A helix crowded with acidic and basic side chains lies beside a β-sheet, with nonpolar residues between them. A binder at this site on a GYD domain-containing protein has to cover the nonpolar surface without stranding the charges around it. The binder here is an antibody Fv. All structures and binding outcomes below come from computation rather than measurement.

Target: MATYLIFTRLGPDSFKDPAEFRQLADRVSEEIRKRCPGVTWKDSYVTLGRYDIVDVVEANDQAEVERAAMIIRALARATTETMVATPWKEFLQRLG

Starting Fv: VH: QVQLVQSGAEVKKPGASVKVSCKAFGYVSRQSFAHWVRQAPGQGLEWVGWIAPRNGGTNYAQKFQGRVTMTRDTSISTAYMELSRLRSDDTAVYYCARDSNFPWSSDSMEYWGQGTMVTVSS VL: DIQMTQSPSSVSASVGDRVTIACRASQSVELSLNWYQQRPGKAPQLLIYAVDIVKSGVPSRFSGSGSGTDFTLTINSLQPEDFATYYCQQSLYLTRTFGGGTKLEIK

Computed backbone of the complex, before any changes:
Amino acid sequence: MATYLIFTRLGPDSFKDPAEFRQLADRVSEEIRKRCPGVTWKDSYVTLGRYDIVDVVEANDQAEVERAAMIIRALARATTETMVATPWKEFLQRLG
Amino acid sequence: QVQLVQSGAEVKKPGASVKVSCKAFGYVSRQSFAHWVRQAPGQGLEWVGWIAPRNGGTNYAQKFQGRVTMTRDTSISTAYMELSRLRSDDTAVYYCARDSNFPWSSDSMEYWGQGTMVTVSS
Amino acid sequence: DIQMTQSPSSVSASVGDRVTIACRASQSVELSLNWYQQRPGKAPQLLIYAVDIVKSGVPSRFSGSGSGTDFTLTINSLQPEDFATYYCQQSLYLTRTFGGGTKLEIK
């Protein structure tokens, strides 16, 4: 089980108005639920600045996280940056 | 696979209080609201309120303001609803429900408990 | 709180029929409208959210439409398992509101 951070930047073509974004987010969510059942969504944040959305996810299989990122990119017409992350306390335990 | 399990049936006298619990099994996001919805015998669904497990914030239907208190214990994944000053017309099945684990989703009340019958009689 | 009005309150139909159920909000709920199915003695189940997004595992014969204040649930080619009570519910505002329900009975 590993933790991943998925950073999403929405493009100018992602949606026209706020109601369209809600509908888009729902479509992305439903597709990920269908195709990536092994990914657990821990947290999501709307952010200001370089990225628009940050998702904290866990999965045993990296391929499912890759698929989730591609669904976001395809359906939301967005770009993503994904990084593997280690919880701080777990990292400290490894410094033994 | 989220499963919500509620506490057992309650029989109360008018004027008493009841506290119903709802424990989640499986992962439920701390961003997922916990809702309570009741259904009197032969009647439709009536939303009571929600609690946000992340910060304990609540919103109640106007009808229940001042009589309902929703709380949670995130360490055991359990939400609670307490209804005070019970009347006979509070007799209903009380359901808990949780929003989707997918924070992108705006769907509401995706997971439902089995319901708890609360009977208010003299 | 926003009022949600469903019509009809009950409908009698046969297997294979097409059924429509209406839901009206007392003020705009935009696209924040959900549909639930409740079989006798069971908890409700979410069918459709955001007007027209059909939940995974829900048969394609179910569809939703509408916006603002007027919404419709449509069931094409009714099956025996579809005889239940259906509720609309708005989720735009901080409080939530259910419609009064529509009982779908076998003719």
């Amino acid at each position: 089980m590993a933790t991943y951070l998925i950073f999403t930047r929405l493009g100018p073509d992602s949606f026209k108005d706020p109601a369209e974004f809600r509908q888009l987010a729902d479509r992305v969510s439903e597709e990920i639920r269908k195709r990536c059942p092994g990914v657990t969504w821990k947290d999501s944040y709307v952010t200001l600045g370089r990225y628009d959305i940050v998702d904290v996810v866990e999965a045993n299989d990296q391929a499912e996280v890759e698929r989730a990122a591609m669904i976001i990119r395809a359906l939301a017409r967005a770009t993503t940056e994904t990084m593997v992350a280690t919880p701080w306390k777990e990292f400290l335990q490894r410094l033994g | 696979q989220v499963q919500l399990v509620q506490s057992g049936a309650e029989v109360k006298k008018p004027g008493a209080s009841v506290k119903v619990s709802c424990k989640a099994f499986g992962y439920v996001s701390r961003q997922s609201f916990a809702h309570w919805v009741r259904q009197a015998p032969g009647q439709g669904l009536e939303w009571v309120g929600w609690i946000a497990p992340r910060n304990g914030g609540t919103n109640y239907a106007q009808k229940f303001q001042g009589r309902v208190t929703m709380t949670r214990d995130t360490s055991i994944s359990t939400a609670y609803m307490e209804l005070s000053r019970l009347r006979s017309d509070d007799t209903a099945v009380y359901y808990c429900a949780r929003d989707s684990n997918f924070p992108w989703s705006s769907d509401s009340m995706e997971y439902w408990g089995q319901g708890t019958m609360v009977t208010v009689s003299s | 709180d926003i009022q949600m009005t469903q019509s009809p309150s009950s409908v009698s139909a046969s297997v294979g029929d097409r059924v429509t159920i209406a839901c009206r909000a007392s003020q705009s709920v935009e696209l924040s409208l959900n549909w639930y199915q409740q079989r006798p003695g069971k908890a409700p189940q979410l069918l459709i959210y955001a007007v027209d997004i059909v939940k995974s595992g829900v048969p394609s014969r179910f569809s939703g439409s509408g916006s603002g204040t007027d919404f419709t649930l449509t069931i094409n080619s009714l099956q025996p398992e579809d005889f239940a009570t259906y509720y609309c519910q708005q989720s735009l505002y901080l409080t939530r509101t259910f419609g009064g329900g529509t009982k779908l009975e076998i003719k």

H: and L: mark heavy- and light-chain residues, numbered sequentially along each chain; target residues have no prefix. Each variant is built on and compared with the incumbent, the best design so far.

## Variant 1

H:R54F replaces a CDR-H2 arginine that forms a salt bridge with D43 and a hydrogen bond with Y45. The change is predicted to be neutral. Phenylalanine finds no lasting contact, but H:R30 takes up a hydrogen bond to Y45, which may compensate.

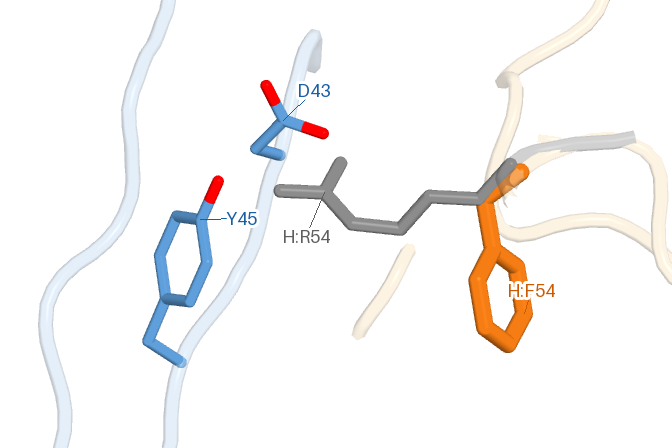
H:R54F near D43 and Y45, with the old side chain gray, the new one orange and target residues blue. The close-ups each come from a single predicted structure, whose polar contacts are dashed; the text follows the consensus of the predictions, so the two can differ.

## Variant 2

L:Y49R alters a framework tyrosine that rests against D26 and hydrogen-bonds to its backbone and to E30. Computed binding holds level. Arginine pairs with both acids but sits near R33, so repulsion may cancel the gain.

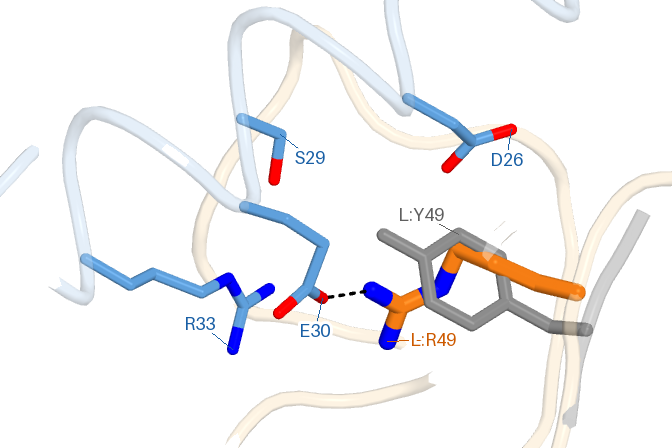
L:Y49R beside D26, S29, E30 and R33.

## Variant 3

H:S100I removes a CDR-H3 hydroxyl that hydrogen-bonds to R33. Computed binding goes up, and this becomes the incumbent. Isoleucine lies against R33, while H:S105 gains a hydrogen bond to S29. Arginine's hydrocarbon stem may welcome a nonpolar neighbor.

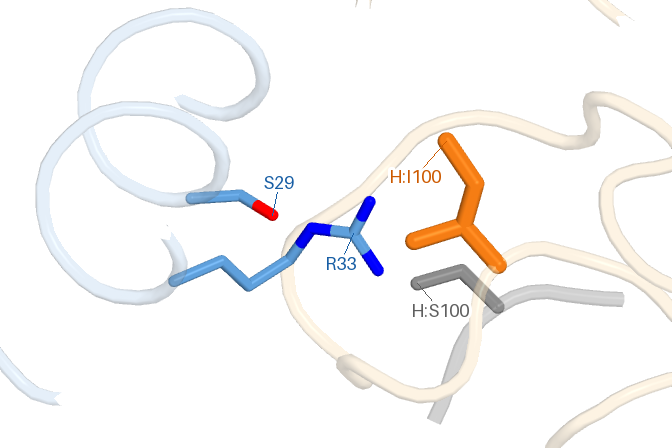
H:S100I with S29 and R33.

## Variant 4

L:L31Y enlarges a CDR-L1 residue that leans on Q23. The variant ranks about level with the incumbent. Tyrosine also meets Q23, but L:A50 and L:D52 lose their hydrogen bonds there, perhaps offsetting the added surface.

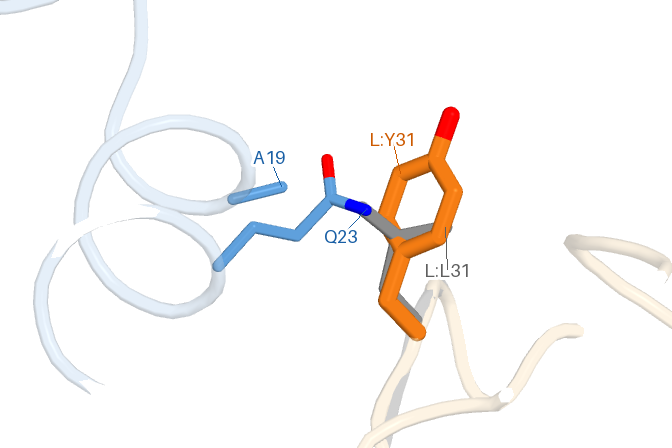
L:L31Y near A19 and Q23.

## Variant 5

H:Q31H replaces a CDR-H1 glutamine hydrogen-bonded to the S44 backbone. Predicted affinity is essentially unchanged. Histidine bonds to D43 instead, apparently an even trade.

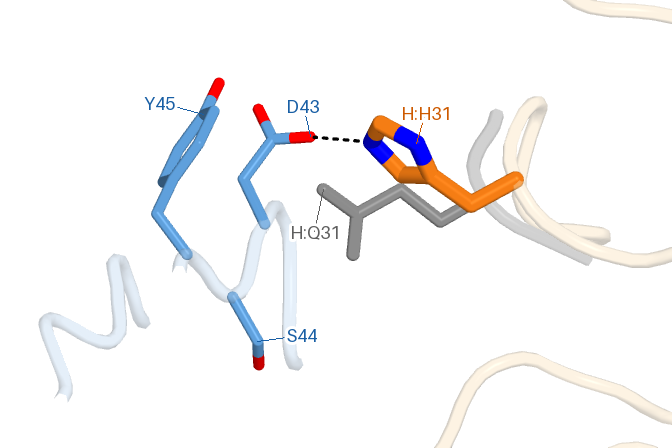
H:Q31H alongside D43, S44 and Y45.

## Variant 6

H:S105T, H:S106K, L:I53K and L:L92Y come together. In CDR-H3, H:S105 hydrogen-bonds to S29 and H:S106 to D26. L:I53 in CDR-L2 covers D26, R27 and E30, and L:L92 in CDR-L3 grazes R22.

Computed binding goes down sharply. The complex is too uncertain to read new contacts from. Losing the serine hydroxyl at D26 or placing lysine near R27 could be costly, but neither is isolated.

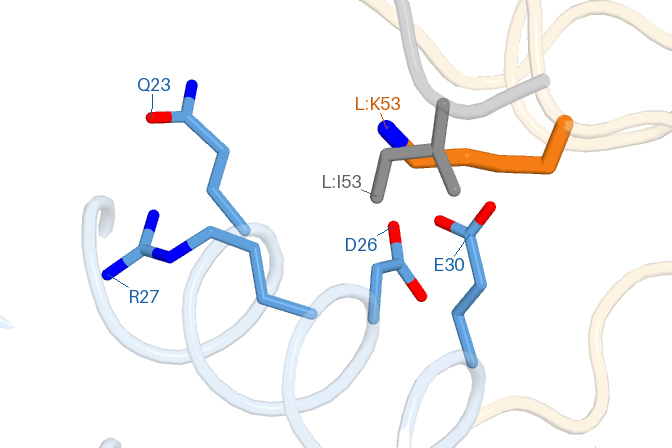
L:I53K with Q23, D26, R27 and E30.

## Variant 7

This variant combines H:P103N, L:D52E, L:K55N and L:L92Y. The CDR-H3 proline touches W41, D43 and S44. In CDR-L2, L:D52 bonds to Q23 and R27 and L:K55 lies near the like-charged R33, while L:L92 skims R22.

The set is predicted to be neutral. L:E52 keeps both partners and L:N55 hydrogen-bonds to R33, but H:N103 loses W41 and L:Y92 has no stable contact. Relieved repulsion may balance lost packing.

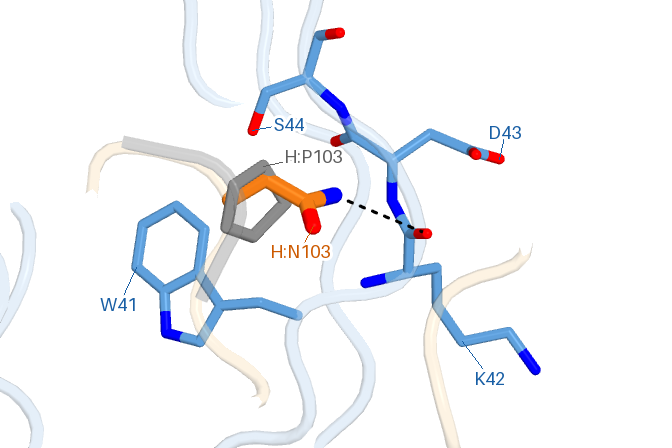
H:P103N against W41, K42, D43 and S44.

## Variant 8

H:F102M replaces a CDR-H3 ring nestled among S29, I32, R33 and W41. Predicted affinity stays about the same. Methionine retains I32, R33 and W41 as neighboring loop contacts rearrange, suggesting that a long, flexible side chain can stand in for the ring.

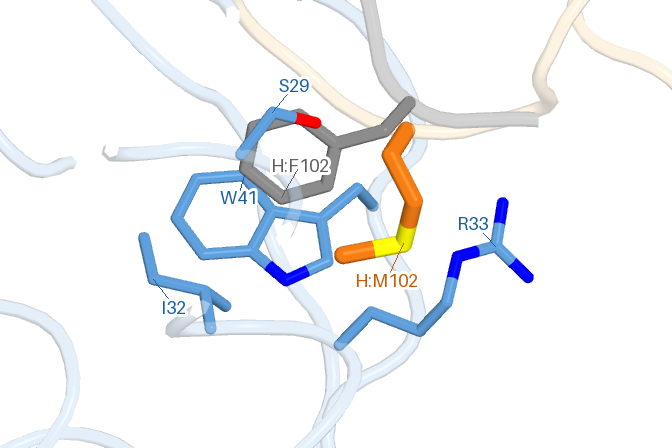
H:F102M among S29, I32, R33 and W41.

## Variant 9

H:R30Y exchanges a CDR-H1 arginine paired with D43. Computed binding hardly moves. Tyrosine only brushes D43 and Y45, so the salt bridge probably contributes little, as is common where water competes for the charges.

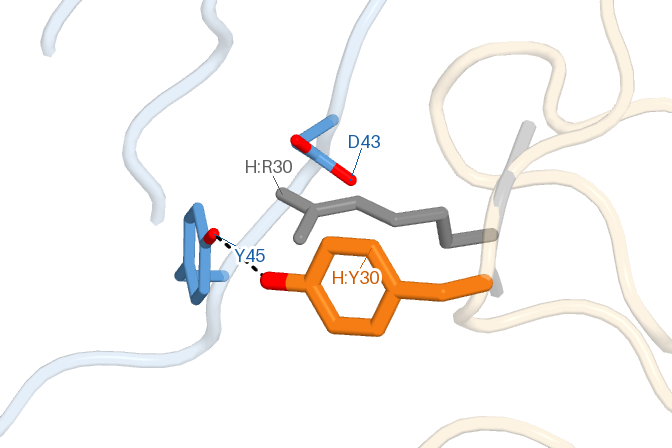
H:R30Y near D43 and Y45.

## Variant 10

The changes are H:R54K, H:S106T, L:L31I and L:Y49F. In the incumbent, H:R54 lightly touches D43 and Y45, and H:S106 hydrogen-bonds to D26 through backbone and side chain. L:L31 meets Q23, and L:Y49 lies over D26 and E30, hydrogen-bonding to the latter.

Predicted affinity is far lower. H:T106 scarcely reaches D26, and L:F49 keeps its packing without the hydrogen bond. H:K54 is disengaged, while L:I31 adds R22. Lost hydrogen bonds to the helix's acids are a plausible cause, though no single change can be blamed.

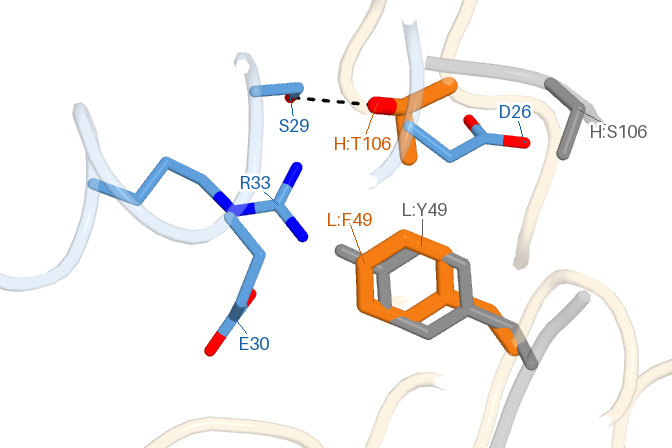
L:Y49F and H:S106T with D26, S29, E30 and R33.

## Variant 11

H:F102E puts an acid in place of the ring that contacts S29, I32, R33 and W41. The change is predicted to impair binding. Glutamate forms a salt bridge with R33 but gives up the other partners. The ion pair probably cannot repay the lost packing and the cost of partly burying a charge.

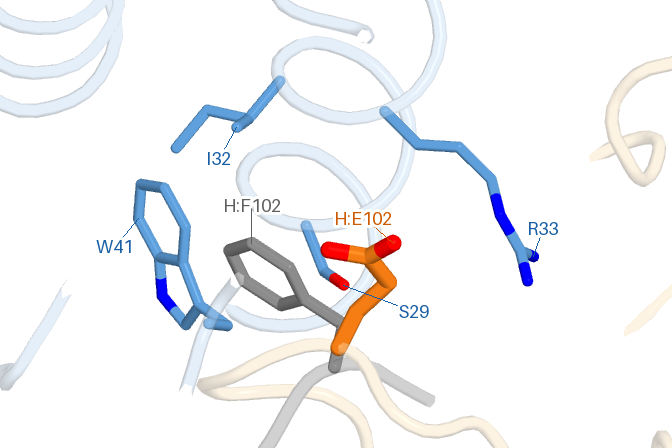
H:F102E among S29, I32, R33 and W41.

## Variant 12

H:S105Y enlarges the serine that hydrogen-bonds to S29. The variant ranks lower. Tyrosine rests against S29 without that bond. Variants 7 and 9 also lose the bond, with no net penalty, so bulk may be the greater problem.

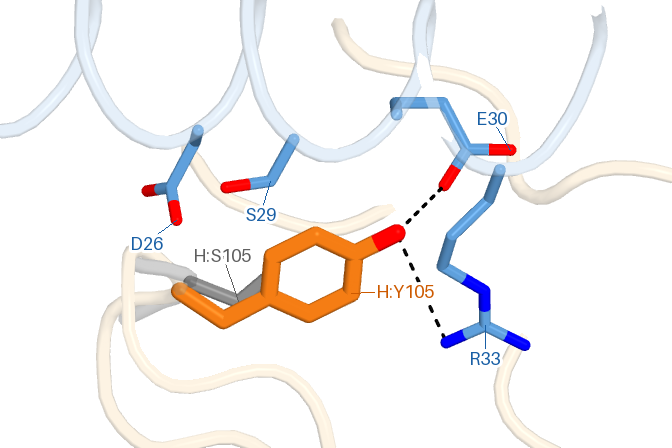
H:S105Y beside D26, S29, E30 and R33.

## Variant 13

H:I100V joins L:Y49R, L:D52Y and L:V54A. Beforehand, H:I100 touches R33, L:Y49 engages D26 and E30, L:D52 bonds to Q23 and R27, and L:V54 just reaches E30.

Together they are predicted to be neutral. L:R49 pairs with D26 close to R33, and the other new residues make no persistent contact. The contacts do not explain why these losses are tolerated, and they caution against treating the packing of H:I100 as essential.

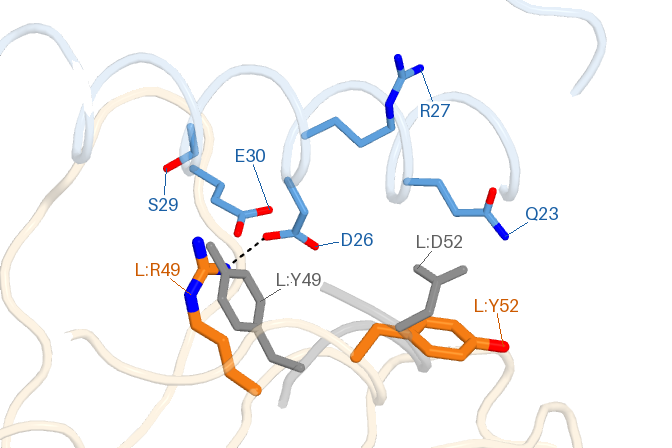
L:Y49R and L:D52Y with Q23, D26, R27, S29 and E30.

## Variant 14

This variant carries H:V28T, H:D99G, L:E30D and L:L31Y. Neither H:V28 in CDR-H1 nor H:D99 in CDR-H3 steadily contacts the target. L:E30 touches A19 and forms a salt bridge with R22, and L:L31 meets Q23.

The combination is predicted to improve binding, and all four changes pass into the new incumbent. L:D30 keeps both partners, L:Y31 spans A19 and Q23, and the heavy-chain pair remains out of contact. L:L31Y alone was neutral, so the gain seems to need at least one other change. Glycine could alter how CDR-H3 bends, but the contacts do not settle the cause.

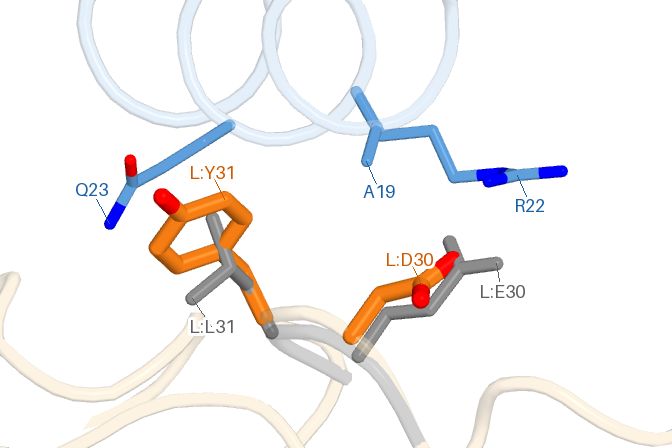
L:L31Y and L:E30D near A19, R22 and Q23.

## Variant 15

H:F102H substitutes a smaller, more polar ring for the one touching S29, I32, R33 and W41. Predicted affinity is higher, making this the incumbent. Histidine keeps all these partners, and H:S105 regains the S29 hydrogen bond lost in variant 14. Imidazole may suit a spot bordered by both nonpolar and polar groups.

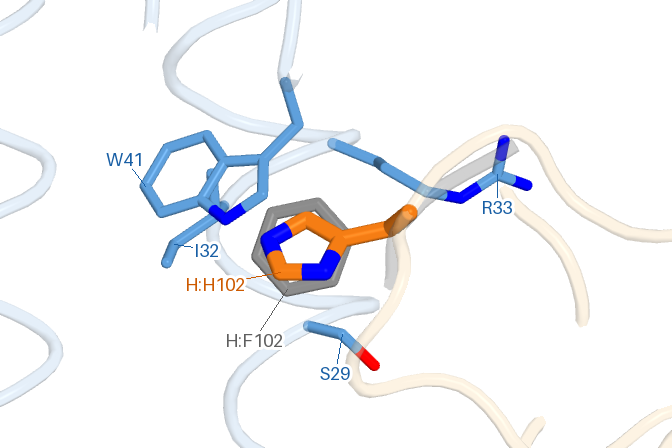
H:F102H among S29, I32, R33 and W41.

## Variant 16

H:H102V puts a short, branched side chain where histidine meets S29, I32, R33 and W41. The change is predicted to be deleterious. Valine keeps S29 and R33 but misses I32 and W41, and H:P103 shifts away from D43 and S44. Methionine caused a similar shift without penalty, so valine's short reach is the likelier cause.

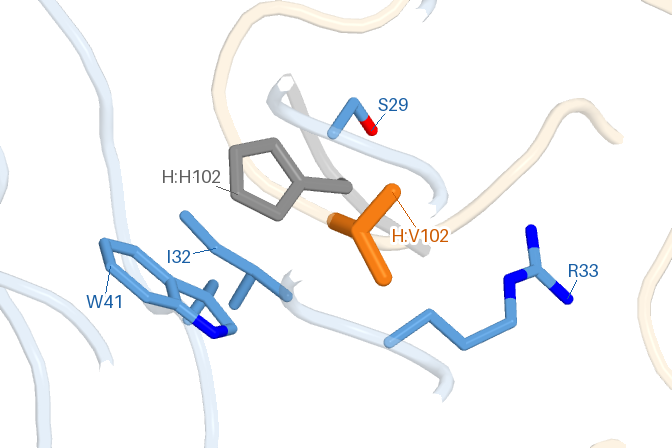
H:H102V among S29, I32, R33 and W41.

## The resulting design

Variant 15 is the best overall and ranks far higher than the start, although its predicted interface is only moderately confident. It carries H:V28T, H:D99G, H:S100I, H:F102H, L:E30D and L:L31Y.

Final Fv: VH: QVQLVQSGAEVKKPGASVKVSCKAFGYTSRQSFAHWVRQAPGQGLEWVGWIAPRNGGTNYAQKFQGRVTMTRDTSISTAYMELSRLRSDDTAVYYCARGINHPWSSDSMEYWGQGTMVTVSS VL: DIQMTQSPSSVSASVGDRVTIACRASQSVDYSLNWYQQRPGKAPQLLIYAVDIVKSGVPSRFSGSGSGTDFTLTINSLQPEDFATYYCQQSLYLTRTFGGGTKLEIK

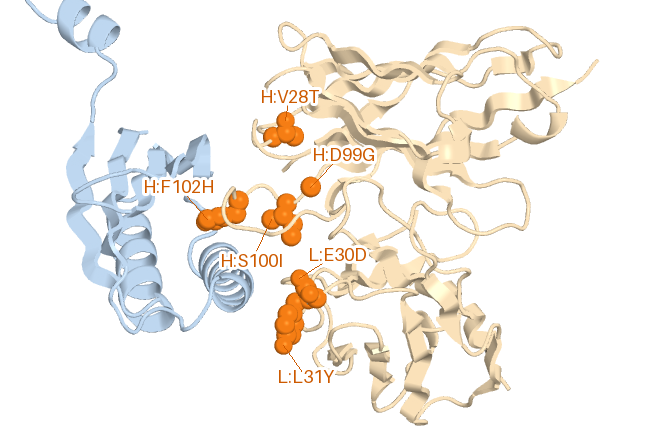
The final complex, with the target pale blue, the binder pale orange and side chains that differ from the start as orange spheres.

## What the predictions favor

CDR-H3 carries the center of the modelled interface. H:W104 reaches A25, V28, I53 and I72 and hydrogen-bonds to D55; it is never varied, so its importance is inferred from contacts alone. At H:102 the predictions favor a side chain that reaches I32 and W41, with histidine ahead of phenylalanine and methionine about equal to the latter. They prefer isoleucine to serine at H:100, beside R33, and serine to tyrosine at H:105.

Along the helix, they favor keeping the hydroxyls of H:S106 and L:Y49 facing D26 and E30, with arginine an acceptable alternative at L:49. Both large drops include a change at H:106, though always with others. The individual changes tried at H:30, H:31 and H:54, near D43, matter little.

The predictions argue against glutamate or valine at H:102, bulk at H:105, and removing hydrogen-bond donors to D26 and E30 together. An added salt bridge is not enough to raise computed binding on this charged surface, where close packing and well-placed hydrogen bonds appear to count for more.